# Nanobody mutations against D,D-heptose 1,7-bisphosphate phosphatase

The target is D,D-heptose 1,7-bisphosphate phosphatase from a Saprospiraceae bacterium.

Target sequence: MKKQISIFLDRDGIINQQIENDYVKSIPEFVFRPDFLSEIQYLANSSNFIIVVTNQQGIGKKRMTQEALQKIHDYMVSETIAVGGRIDAVYHCPHLIDQNCNCRKPKTGMIEQAFKDFPKLKQDILIMIGDSPGDIEAAKSAGLISVGMIKYKNDNRFQDINPDYIIESLAQLRTEVLPAILNN

Starting nanobody, numbered sequentially along the chain: QVQLVESGGGLVQAGGSLRLSCAASESIDDFRFIGWFRQAPGPEREFVATIVWILGKTYYRNSVKGRFTISRDNAKNTVYLQMNNMKPEDTAVYYCAAILSSSRNRGKGYDYWGQGTQVTVSS

Backbone model:
């Protein structure tokens, strides 16, 4: 049987523009990355599951409510569907770093919950895309192929960890990463 | 083979309400996604509302949020779209569409489509 690909995505810096030293707390502050909008149709058509896993410490810091985050994620998913894409599930960790929870990346609790909710994921080739070392560490700990996103060529954010792939935009998943994985 | 049959369409005055039903030939517990799309005159179908099967989460096109509600009745293998405060721009053929949880199709979008039911909102 030919293996399928399923994708785990970080949210901030992958789907939407990050806000420096702050959180996306409302729909107007949620600005899609152009490469996400242009590539999500292809990724959805090429993938069995697309699952978002996001650290959202802004809830623990009381910078936003759970309800506000839910409105942001409802908007994110509905706009993704509107451009012909798909997001199958969204998981978030609301905790402060020092609460030592099991869900905040680099821990794997959100990924493990996805396996529980979607057991068929374990039959797939699993890829995680993120823009921080914590994303790469979570991917490695969970046995996922790790894809690190950088913003510029001299970006050294992954110097102390070794992602399986490094990309500058999601287009490289289509042109480089997925072909390399599927042709092996 | 899954069949989806829509019903409940018709003519309604602006501000009125209609309830669409989508009866499935299989248990809707077997669906990954089931929801509604619509097509006004023109080539594009647009998303209206969906239920993500396992998590029970609902999603809506922004223009219908707060006016439309999608729901399911597992015992009747039926998904409903309650449409309130209807506007002339809601006029379209409404389609029920689904992806089975057992499907491993790739690059296909929704696997199954109903034949559609016409909804017309008069001004």

All structures and outcomes here are computed predictions, and none is measured by experiment.

## R104K

R104K, in CDR3, scores below the starting design, which remains the incumbent. R104 rests against target Q4 and hydrogen-bonds to target Q123, whereas the mutant cannot be placed reliably on the target. Lysine keeps the charge, so arginine's flat guanidinium group may be what is missed.

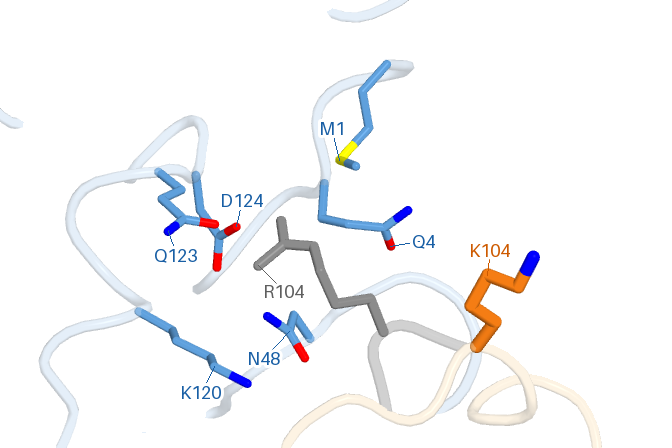
R104K overlaid on the incumbent's pose near target Q4 and Q123, with the old side chain gray, the new one orange and target residues blue. Dashes in these pictures mark polar contacts in a single prediction; the description keeps to bonds found in a majority of the models.

## L55F

L55F, in CDR2, scores above the incumbent and replaces it. L55 packs against target D117, which F55 only grazes, but the backbone of binder Y60 gains a hydrogen bond to target S78. The benefit may come from the larger ring changing how the binder sits.

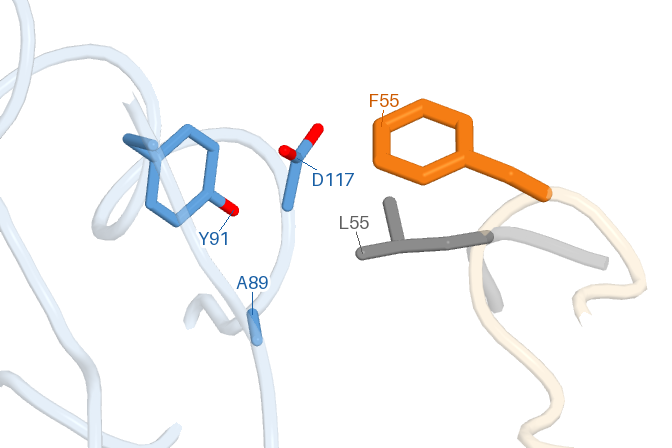
L55F beside target A89, Y91 and D117.

## K57R and R104N

K57R with R104N scores about level with the incumbent and is not kept. In CDR2, R57 preserves the lysine's salt bridge to target D74 and adds packing against target Q70. N104 trades a hydrogen bond to target Q123 for bonding and packing with target Q4, while binder Y60 loses its bond to target S78. The gains and losses plausibly cancel.

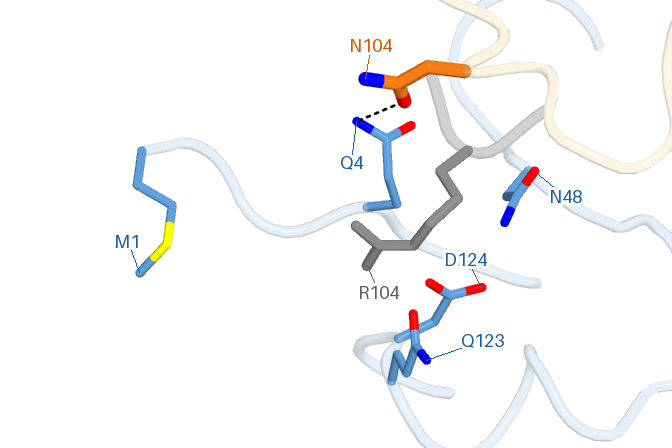
R104N with target Q4, N48 and Q123.

## K57N and Y59Q

The mutant carrying K57N and Y59Q scores far below the incumbent and has no dependable pose. Neutral asparagine cannot reproduce K57's salt bridge to target D74, and glutamine lacks the ring that Y59 lays against target D74 and V77. Either CDR2 mutation could be responsible.

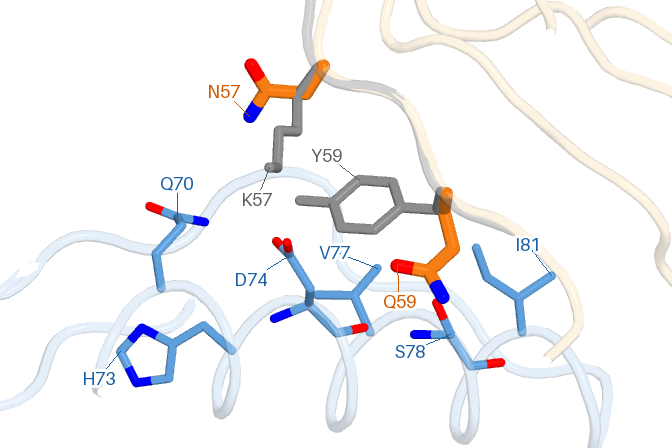
K57N and Y59Q overlaid on the incumbent's pose near target D74 and V77.

## R106S

R106S, in CDR3, scores about the same as the incumbent, which stays. R106 packs against target L182 but lies near the like charge of target K2. S106 just brushes target N45, and binder N105 gains packing there. Relief of repulsion may be offset by losing the long side chain's contact.

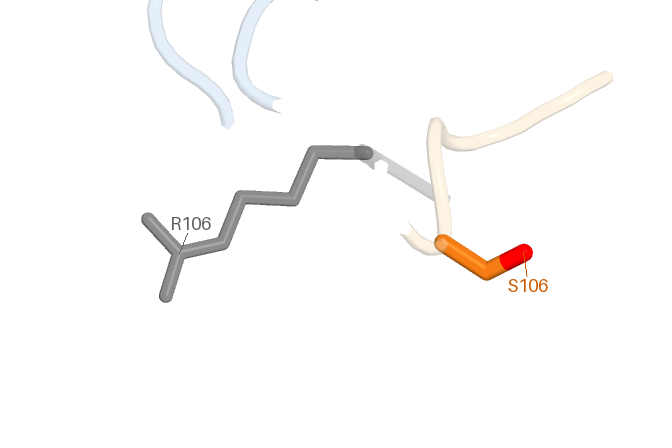
R106S, with the old binder overlaid on the new pose and no target residue near enough to draw.

## Y59H

Y59H alone scores far below the incumbent. Tyrosine covers target D74 and V77, while the histidine mutant finds no convincing placement. This helical patch appears to need more than a smaller, more polar ring can supply.

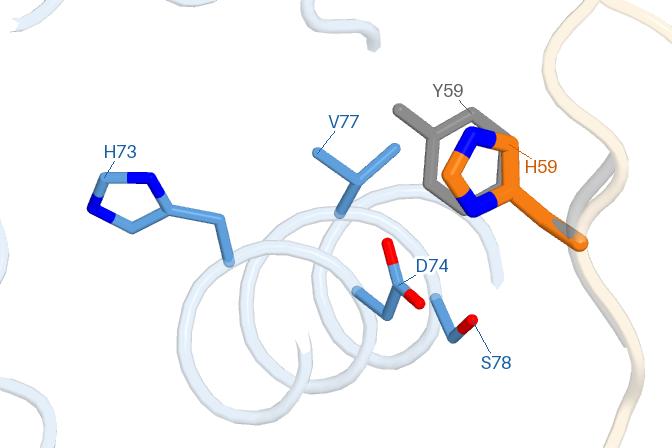
Y59H overlaid on the incumbent's pose beside target H73, D74, V77 and S78.

## F55M

With F55M, the design scores below the incumbent. The ring's light touch on target D117 gives way to methionine packing against target A89. The contacts alone do not explain the drop.

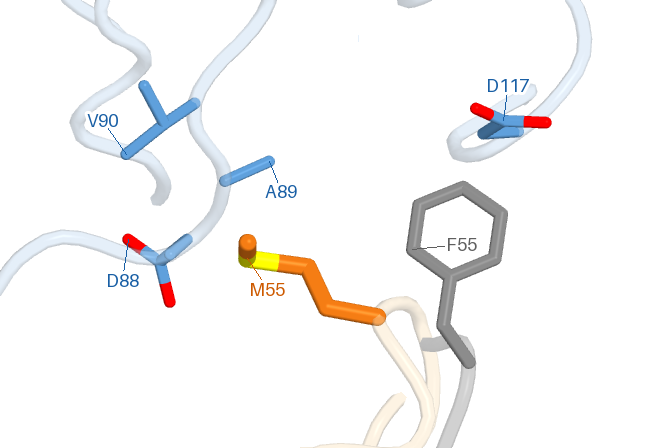
F55M near target D88, A89 and D117.

## F33Y and I54E

Together, F33Y and I54E score far below the incumbent, and the mutant's pose is uncertain. F33, in CDR1, lies against target R86 and D88, and I54, in CDR2, against target D117 and F118. A new hydroxyl may fit poorly, or glutamate may repel target D117, but the effects cannot be separated.

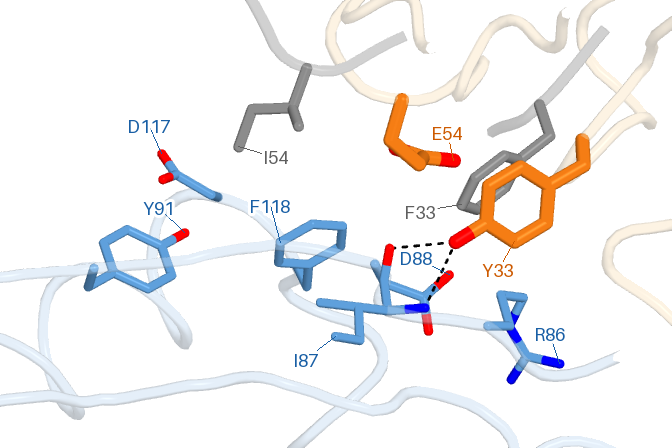
F33Y and I54E with target R86, D88, D117 and F118.

## I54L and K57T

I54L plus K57T scores far below the incumbent, with no reliable placement. Leucine reshapes the side chain that meets target D117 and F118, and threonine removes the charge that pairs with target D74. The lost salt bridge is a plausible cause, though it is not isolated.

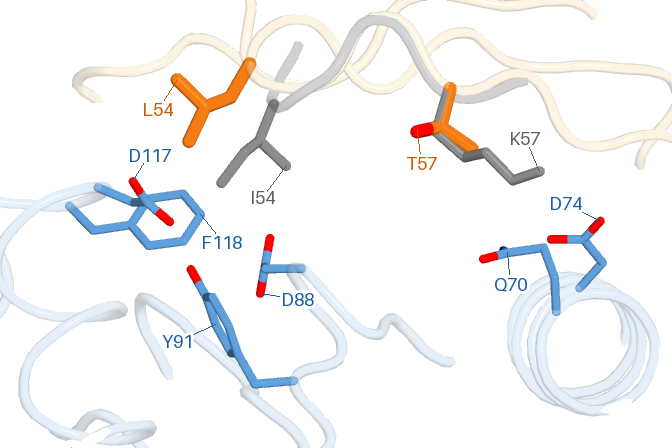
I54L and K57T with target D74, D117 and F118.

## K57T and S101E

Pairing K57T with S101E gives a mutant that scores far below the incumbent and has no settled pose. S101, in CDR3, only skims target K120, whereas K57 forms the salt bridge to target D74. Every mutant so far that neutralizes position 57 fares badly, which suggests that the charge matters in this pose.

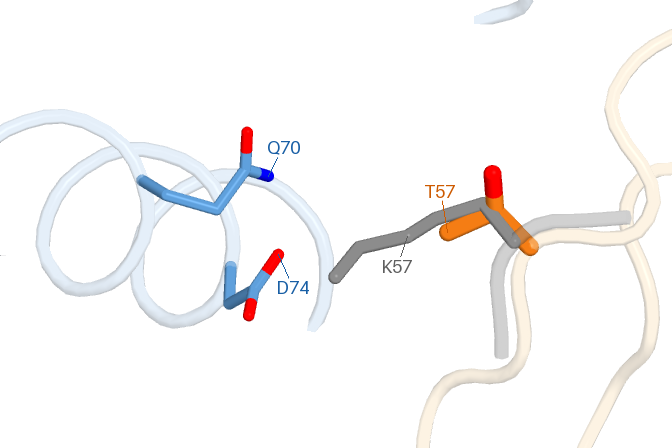
K57T beside target Q70 and D74.

## S101E and R106P

S101E with R106P scores above the incumbent, and both mutations carry forward. E101, like serine, makes only marginal contact with target K120. P106 grazes target S47, giving up arginine's packing on target L182 and its closeness to target K2. A less positive, stiffer CDR3 may suit these lysines, though neither mutation can take sole credit. The result also points toward K57T as the liability in the previous mutant.

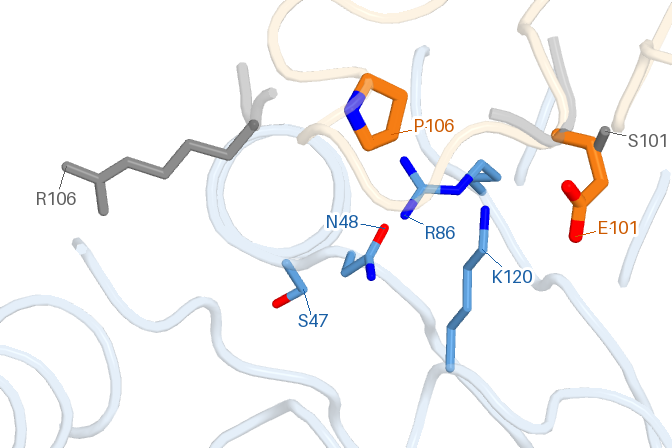
S101E and R106P near target S47 and K120, with the old binder overlaid on the new pose.

## F33Y and I99L

The F33Y and I99L mutant scores far below the new incumbent. Y33 keeps its packing on target R86, loses that on D88 and hydrogen-bonds to the target backbone at I87. Position 99, in CDR3, scarcely reaches target R86 with either side chain, and binder G107 gains a backbone hydrogen bond with target N45. These contacts do not readily account for so large a fall.

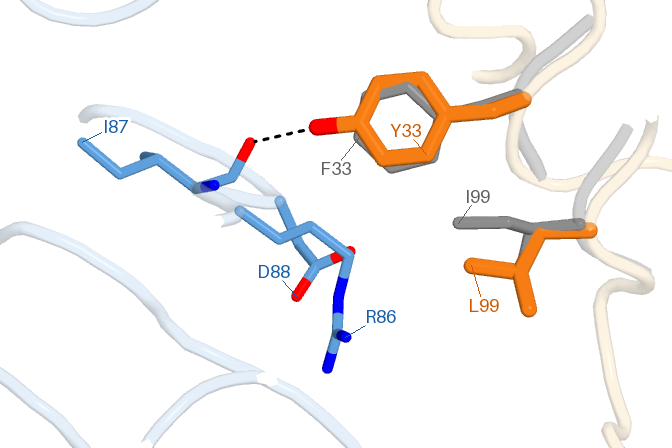
F33Y and I99L with target R86, I87 and D88.

## Y59N and N105T

Y59N combined with N105T scores far below the incumbent. The binder adopts a different pose: position 59 leaves target D74 and V77 for Y165, and position 105, in CDR3, loses its faint contacts with target Q4, N45 and S47. Given Y59H, losing the tyrosine is the likelier cause.

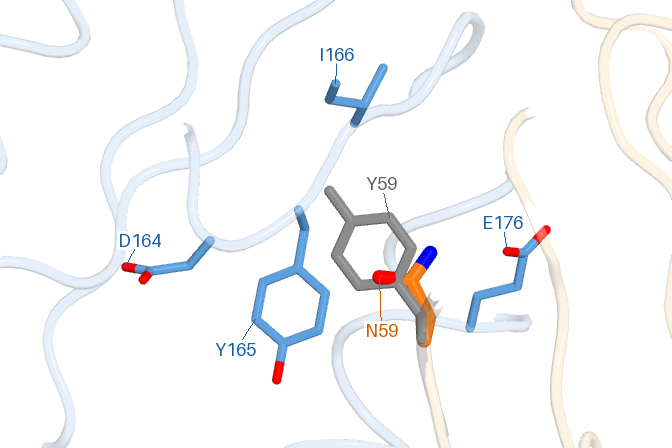
Y59N near target Y165, with the old binder overlaid on the new pose.

## F33Y and S103E

F33Y with S103E scores far below the incumbent and yields no trustworthy pose. In the incumbent, F33 packs against target R86 and D88, while S103, in CDR3, hardly meets target N48. Suspicion falls on F33Y because every mutant carrying it drops sharply, although it is never tested alone.

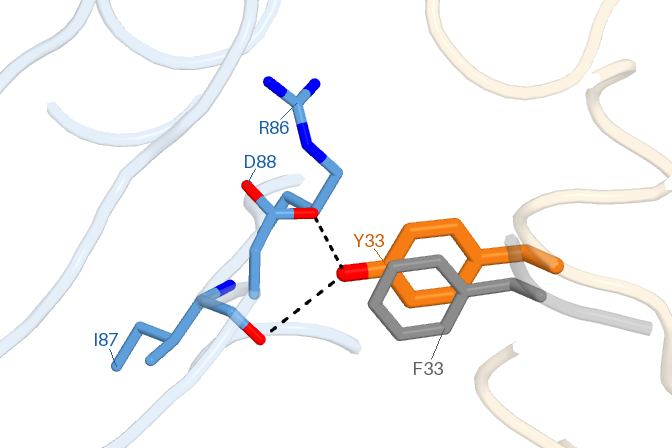
F33Y beside target R86, I87 and D88.

## R104L and K108T

The CDR3 mutations R104L and K108T score below the incumbent. R104 lightly touches target Q4 and N48, and leucine retains only the Q4 contact. Position 108 exchanges a glancing contact with target N45 for one with G84. Such peripheral changes offer no clear explanation.

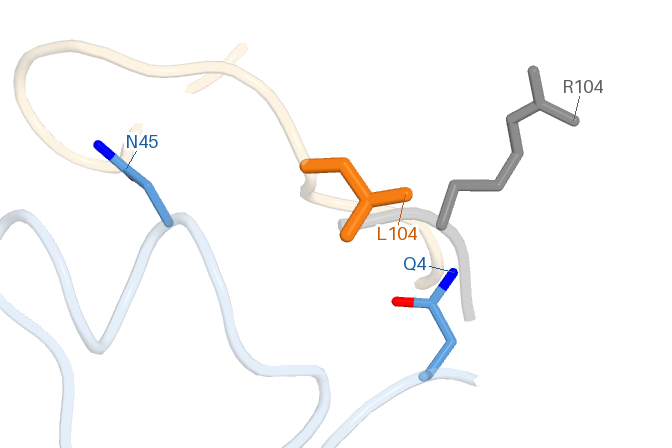
R104L near target Q4 and N45, with the old binder overlaid on the new pose.

## V52R and I54K

V52R with I54K, both in CDR2, scores above the incumbent and takes its place. V52 only brushes target D88, whereas R52 forms a salt bridge with target E79. K54 gives up isoleucine's packing against target D117 and F118 and has no stable partner. Binder F33 and F55 also lose their packing on target D88 and D117, respectively.

The binder thus appears to shift to a neighbouring surface. The new salt bridge may hold it there, but lysine could also contribute by disfavoring the old arrangement.

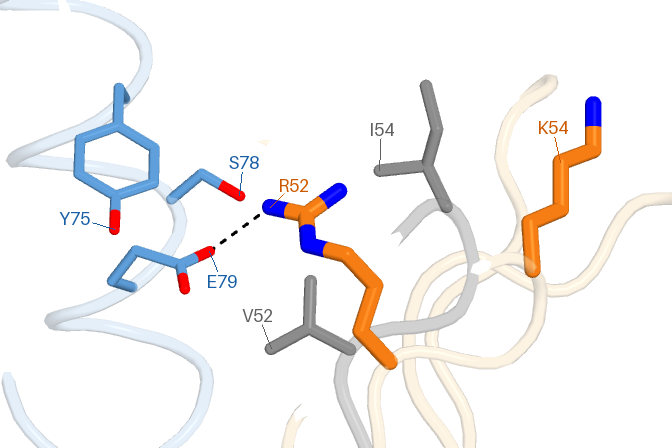
V52R and I54K with target Y75, S78 and E79, the old binder overlaid on the new pose.

## K57Y and P106M

K57Y and P106M together score far below the incumbent. K57 now only grazes target Y75, and Y57 does the same at target Q70. M106 loses proline's slight contact with target I81. These small changes leave the large drop unexplained, though lost charge or loop rigidity could contribute.

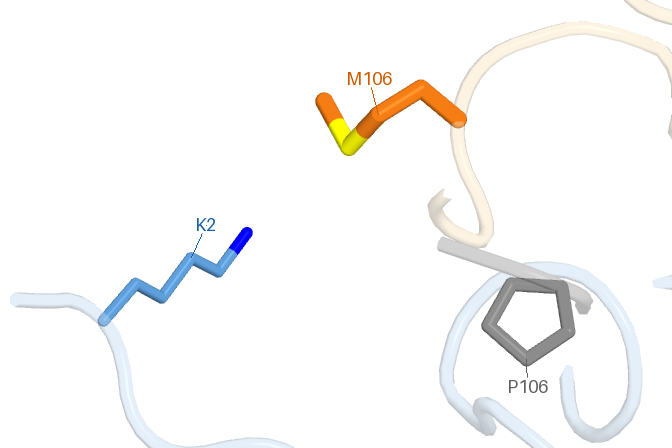
P106M near target K2, with the old binder overlaid on the new pose.

## V52R, I54K, L55F, S101E and R106P combined

The best design carries these five mutations and scores far above the starting nanobody, with moderate confidence in its predicted interface.

Final sequence: QVQLVESGGGLVQAGGSLRLSCAASESIDDFRFIGWFRQAPGPEREFVATIRWKFGKTYYRNSVKGRFTISRDNAKNTVYLQMNNMKPEDTAVYYCAAILESSRNPGKGYDYWGQGTQVTVSS

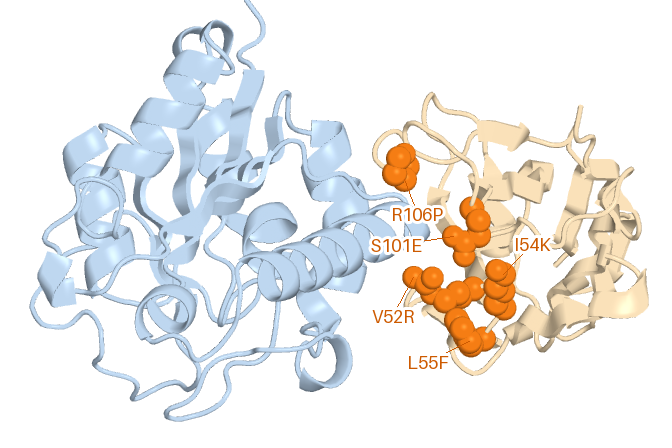
The final complex, with the target pale blue, the binder pale orange and side chains that differ from the start as orange spheres.

The predictions favor a binder that covers the target's helical surface around L37 to N45 and E79 to V83. In CDR2, they favor arginine at 52 to pair with target E79, and tyrosine at 59 to hydrogen-bond to E79 while packing against target L37 and V83.

The target's small residues A82, V83 and G84 leave room for mostly aromatic binder side chains. F33, T50 and Y110 cover target A82, with Y110 also bonding to its backbone, and framework F47 and F37 meet target V83 and G84. The framework adds backbone hydrogen bonds from R45 and F47 to target Q41, and packing from E44 against target N45.

Outside these contacts, the predictions prefer phenylalanine at binder position 55 to leucine or methionine, and favor E101 with P106, although those comparisons predate the apparent shift. They argue against smaller polar replacements for Y59. Less certainly, since the evidence comes from paired mutations, they also disfavor tyrosine at 33 and an uncharged residue at 57.